# Nanobody mutants against a cystatin domain-containing protein

The target is a cystatin domain-containing protein from an unclassified Novosphingobium.

Target sequence: MRKVIMAIGLALAPPLTAQSVVGGWSEVPGPALASEVGPAARYAVAHLPKPHGKLKTIVGAERQVVAGMNYRMLLVLSDGKRWRVQVWKKLDGTMQLTHFKRVK

Starting nanobody, numbered sequentially: QVKLQESGGGLVQPGGSLRLSCASSVPISSLRYMGWYRQAPGKQRELVAGILNYGATHYADSVKGRFTISRDDAKNTVFLQMNSLTTEDTAVYYCNAWDRRSGEWYDYWGQGTQVTVSS

All structures and changes in binding are computed, and none has been checked by measurement.

## The CDR2 contact with a target helix

The mutation p.Tyr54Asn replaces a CDR2 tyrosine that rests against target Gly30 and Pro31 and hydrogen-bonds to the Gly30 backbone. On this prediction, it makes binding much weaker. No reliable pose emerges, perhaps because asparagine is too short to preserve these contacts.

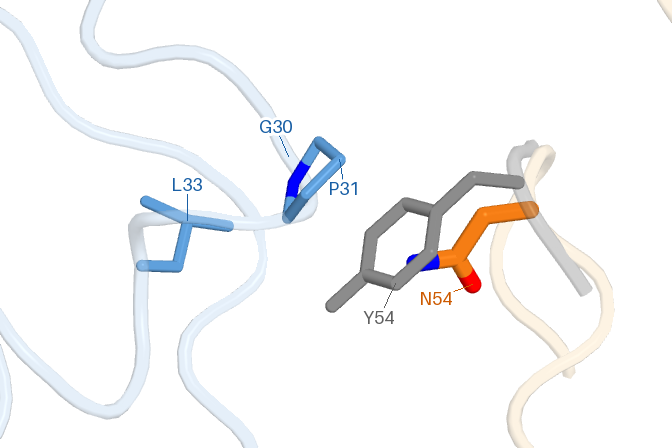
The p.Tyr54Asn site near target Gly30, Pro31 and Leu33, with the old side chain gray, the new orange and target residues blue. Throughout, dashed lines are the polar contacts of just the one model drawn; the text counts only contacts that most of the models share.

## CDR3 and the target's strands

In CDR3, p.Trp98Phe alters a ring lying against target Val59, Leu74, Arg82 and Val103. Relative to the parent, it strengthens the predicted association, and the mutant becomes the new parent. Phenylalanine keeps all but the Val103 contact, and binder Tyr33 gains target Val76, suggesting that the smaller ring lets the surfaces settle together.

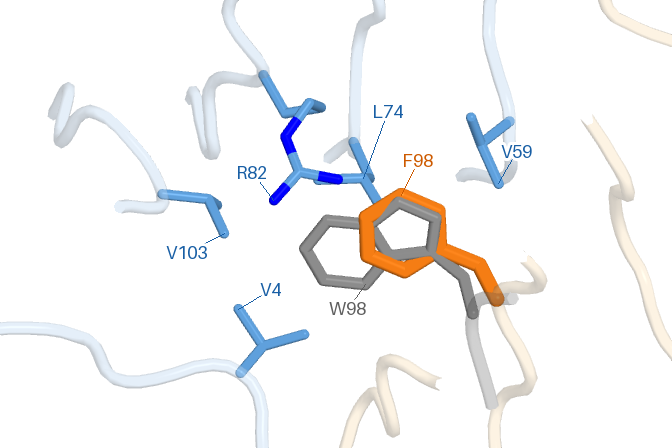
The p.Trp98Phe site with target Val4, Val59, Leu74, Arg82 and Val103.

The mutation p.Arg100His removes a salt bridge to target Glu62, along with a positive charge close to target Arg72. It is predicted to be roughly affinity-preserving, and the parent stays. Histidine packs against Glu62, while binder Arg32 gains target Val59 and binder Tyr33 and His58 lose target Val76 and Lys56, respectively. Relief of repulsion may offset the lost bridge.

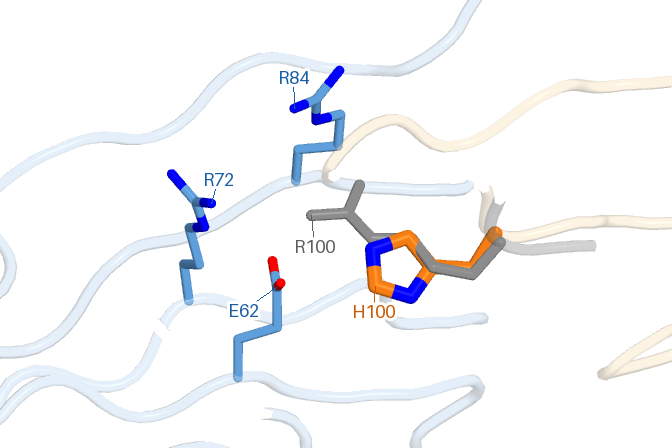
The p.Arg100His site with target Glu62, Arg72 and Arg84.

With p.Trp105Tyr, the change falls on an indole covering target Val59, Gly60, Leu74 and Arg84. The result is a looser predicted binder than the parent. Tyrosine only grazes target Arg84 and Val103. Binder Arg32 picks up target Gly60, and binder Arg100 target Arg72 and Leu74, but this apparently cannot replace the broad ring's coverage.

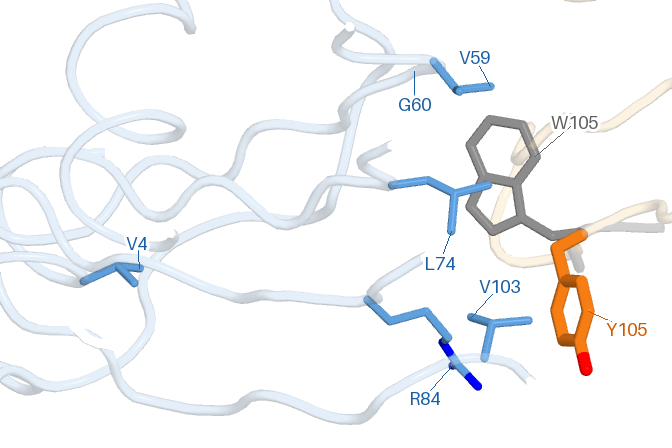
The p.Trp105Tyr site with target Val4, Val59, Gly60, Leu74, Arg84 and Val103.

The mutation p.Phe98Gln puts an amide where the ring meets target Val59, Leu74 and Arg82. Its computed effect is to reduce binding sharply. The complex has no dependable pose, consistent with a polar group being ill suited to this largely greasy patch.

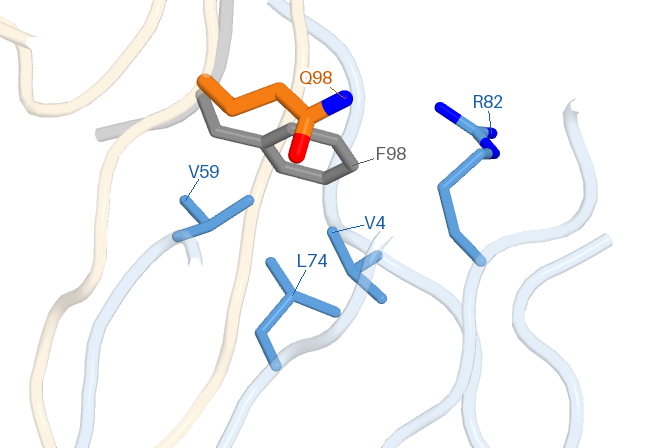
The p.Phe98Gln mutant laid onto the parent's pose, with target Val4, Val59, Leu74 and Arg82.

In p.Asn96His, the original residue just brushes target Arg82. Predicted binding is about the same, so the parent is retained. Histidine hydrogen-bonds to Arg82, but such a bond may gain little over the one it would make with water.

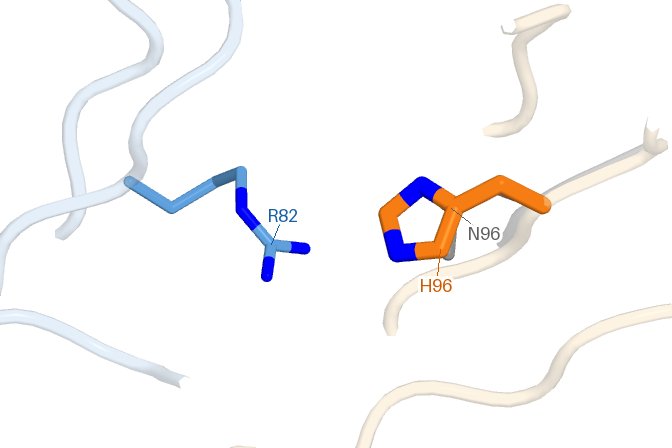
The p.Asn96His site with target Arg82.

The mutation p.Asp99Val changes a CDR3 residue with no persistent target contact. It strengthens the modelled association and is carried forward. Valine makes no steady contact either, and binder Tyr54 loses target Pro31, so the contacts do not explain the gain. An effect on loop shape is possible.

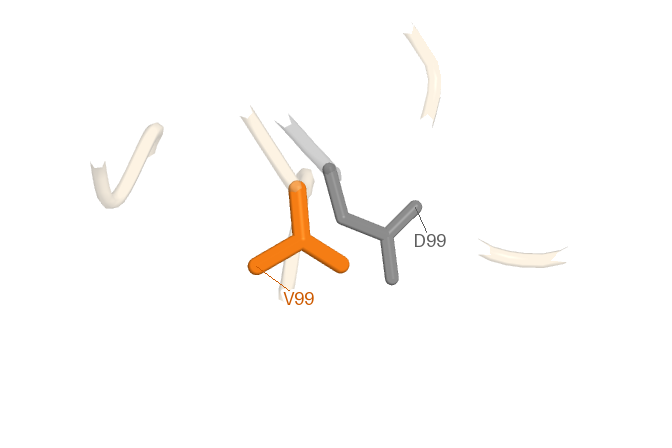
The p.Asp99Val site, with no target residue near enough to draw.

## Side chains around target Val59 and Glu62

In CDR1, p.Tyr33Phe removes the hydroxyl from a ring touching target Val59 and Val76. The mutant is predicted to be strongly affinity-lowering. No credible pose is found. The parent shows no hydrogen bond from this hydroxyl to the target, leaving its importance unexplained.

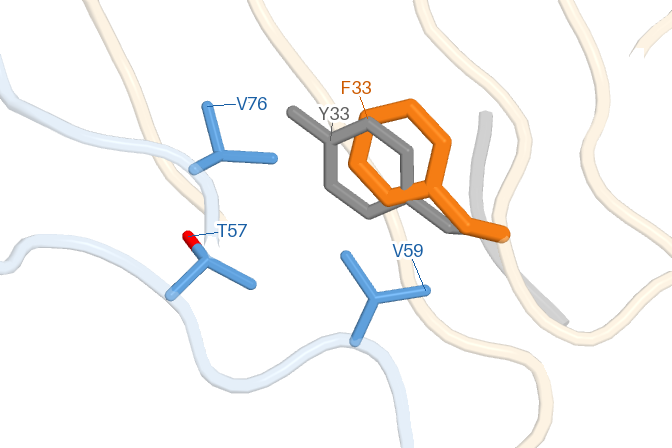
The p.Tyr33Phe site with target Thr57, Val59 and Val76.

The mutation p.Trp105Thr shortens the side chain that, in this parent, spans target Val59, Gly60 and Leu74. The mutant is expected to be a far looser binder. Its placement is uncertain, probably because threonine cannot cover the flat surface that glycine leaves open.

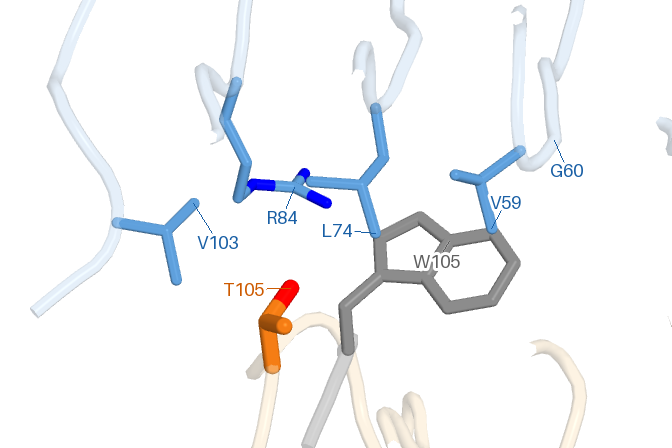
The p.Trp105Thr site with target Val59, Gly60, Leu74, Arg84 and Val103.

With p.Arg100Trp, an indole replaces the arginine paired with target Glu62 and close to target Arg72. This reduces predicted binding. Tryptophan lies against Glu62 without a salt bridge, binder Tyr54 regains target Pro31, and binder Phe98 loses target Val103. The bulky ring may suit these charged surroundings less well than the smaller, more polar histidine.

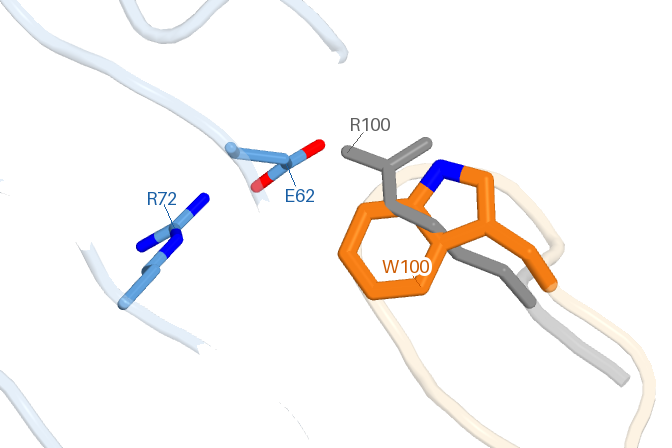
The p.Arg100Trp site with target Glu62 and Arg72.

The mutation p.Trp105Gln substitutes a flexible, polar chain for the ring over target Val59, Gly60 and Leu74. By this prediction, binding becomes much weaker. No pose is well supported. Together with tyrosine and threonine, this points to a need for a large nonpolar face.

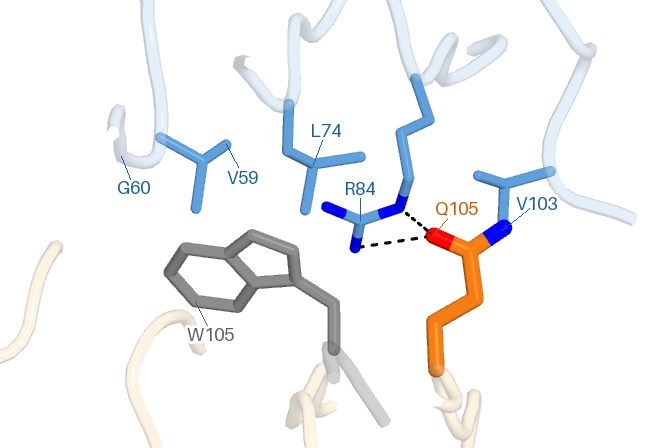
The p.Trp105Gln site with target Val59, Gly60, Leu74, Arg84 and Val103.

The mutation p.Phe98Trp restores the starting residue, now beside binder Val99, where phenylalanine contacts target Leu74, Arg82 and Val103. It greatly weakens the computed association. Tryptophan keeps those contacts and adds target Val4 and Val59, and binder Arg32 hydrogen-bonds to the target Val59 backbone. However, binder Tyr33 loses target Val76, mirroring the earlier swap, so the larger ring may disturb neighbouring packing.

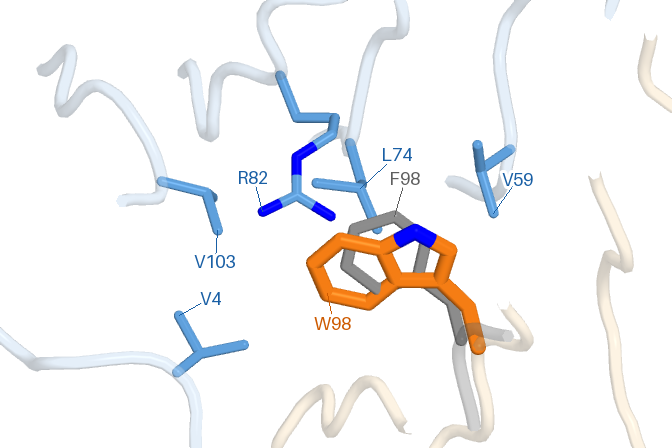
The p.Phe98Trp site with target Val4, Val59, Leu74, Arg82 and Val103.

## Contacts at target Val59, Val76 and Arg82

In CDR2, p.Leu52Asp introduces a charge where leucine sits against target Val59. It is modelled as severely affinity-lowering. Aspartate finds no lasting partner, binder Leu47 loses target Val76, and binder Phe98 loses target Val103. A carboxylate is probably costly to bury beside valine.

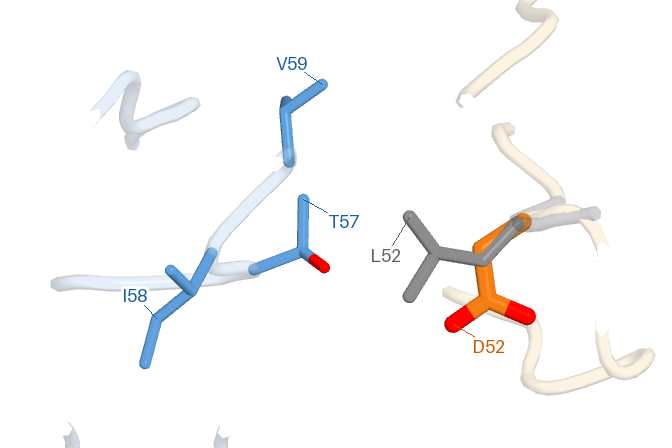
The p.Leu52Asp site with target Thr57, Ile58 and Val59.

The mutation p.Asp107Gly deletes the CDR3 side chain that forms a salt bridge with target Arg82. The resulting binder is predicted to be far looser than the parent. Glycine holds no steady contact, the pose shifts, and the bridge from binder Asp61 to target Lys56 also disappears. Asp107 likely helps fix the binder's orientation, though added loop flexibility could contribute.

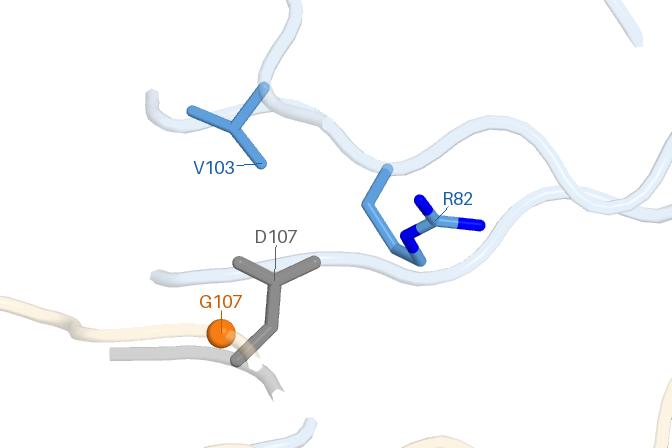
The p.Asp107Gly site with target Arg82 and Val103.

With p.Tyr33Trp, the ring against target Val59 and Val76 is enlarged. The predicted effect is a large reduction in binding. Tryptophan keeps Val59 but trades Val76 for target Thr57, to which binder His58 now hydrogen-bonds. Binder Leu47 loses target Val76, binder Trp105 loses target Val59, and binder Tyr59 loses its backbone hydrogen bond to target Lys56. Given the phenylalanine result, both tyrosine's size and its hydroxyl seem to matter.

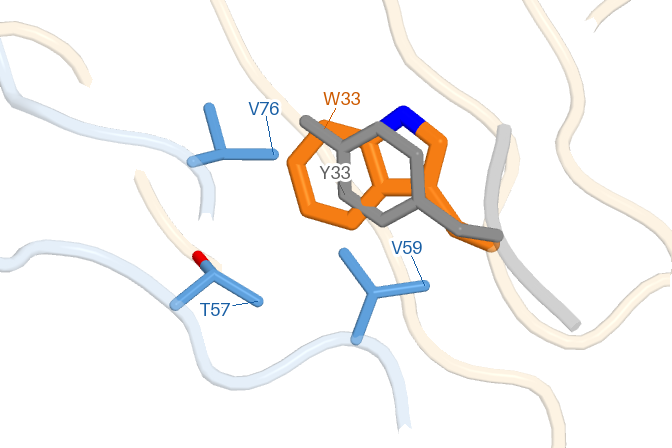
The p.Tyr33Trp site with target Thr57, Val59 and Val76.

## CDR1, CDR3 and the target's glutamates

The mutation p.Ile28Arg charges a CDR1 position that has no steady contact with the target. On this prediction, binding becomes stronger, and the mutant takes over as parent. Arg28 also lacks steady contact, but binder Tyr54 recovers target Pro31, and binder Arg100 packs and forms a salt bridge with target Glu27 while escaping target Arg72. The benefit appears indirect, perhaps through loop rearrangement.

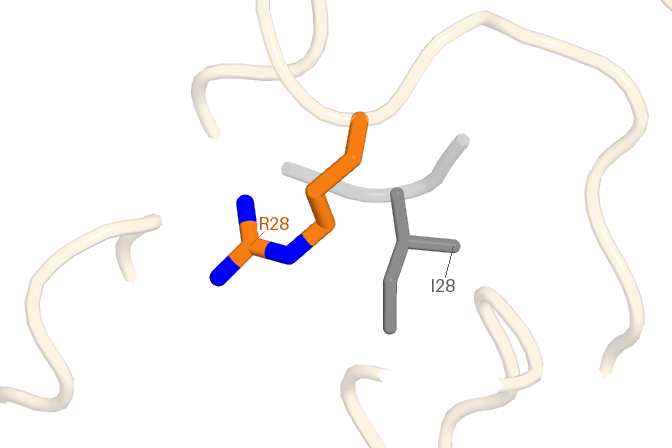
The p.Ile28Arg site, with the old binder laid onto the new pose and no target residue near enough to draw.

The mutation p.Arg100Ala truncates the arginine that now bridges target Glu27 and Glu62. Relative to the parent, it weakens the predicted association considerably. Alanine reaches neither, binder Tyr33 loses target Val76, and binder Trp105 loses a hydrogen bond to Glu62. Since histidine is tolerated in an earlier parent, the position probably needs reach and polarity, with charge perhaps mattering more once both glutamates are engaged.

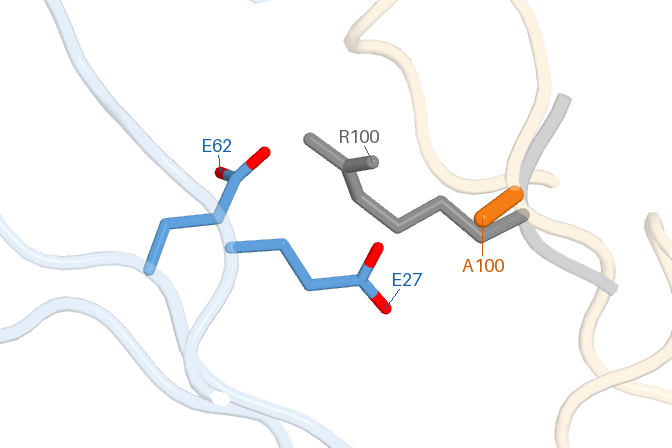
The p.Arg100Ala site with target Glu27 and Glu62.

## What the target favors

The best design is p.Ile28Arg+p.Trp98Phe+p.Asp99Val, with far better predicted binding than the start and a confidently modelled interface.

Its sequence: QVKLQESGGGLVQPGGSLRLSCASSVPRSSLRYMGWYRQAPGKQRELVAGILNYGATHYADSVKGRFTISRDDAKNTVFLQMNSLTTEDTAVYYCNAFVRRSGEWYDYWGQGTQVTVSS

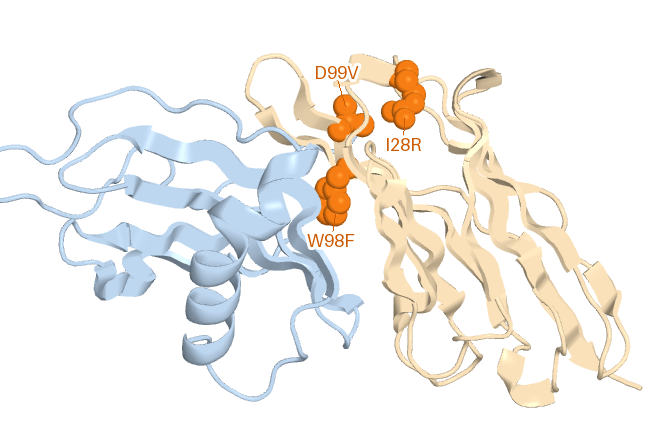
The final complex, with the target pale blue, the binder pale orange and side chains differing from the start as orange spheres.

The predictions favor closely fitted nonpolar cover over target Val59, Gly60, Leu74 and Val76. On the binder, this means phenylalanine at 98, tryptophan at 105, tyrosine at 33 and leucine at 52, with Tyr54 against target Gly30 and Pro31.

Around this patch, they favor complementary charges: binder Asp107 for target Arg82, and binder Arg100 for target Glu27 and Glu62. Binder Arg32 and Asp61 also pair with target Glu27 and Lys56, and binder Trp105 and Asp107 make backbone hydrogen bonds to target Val4 and Arg2, though these interactions are not tested separately. Binder Arg28 and Val99 are preferred without steady contact of their own.

The predictions disfavor polar replacements in the nonpolar patch, smaller residues at binder positions 54, 105 and 107, alanine or tryptophan at 100, tryptophan at 98, and phenylalanine or tryptophan at 33. An added contact alone does not ensure better predicted binding, especially when neighbouring contacts are lost.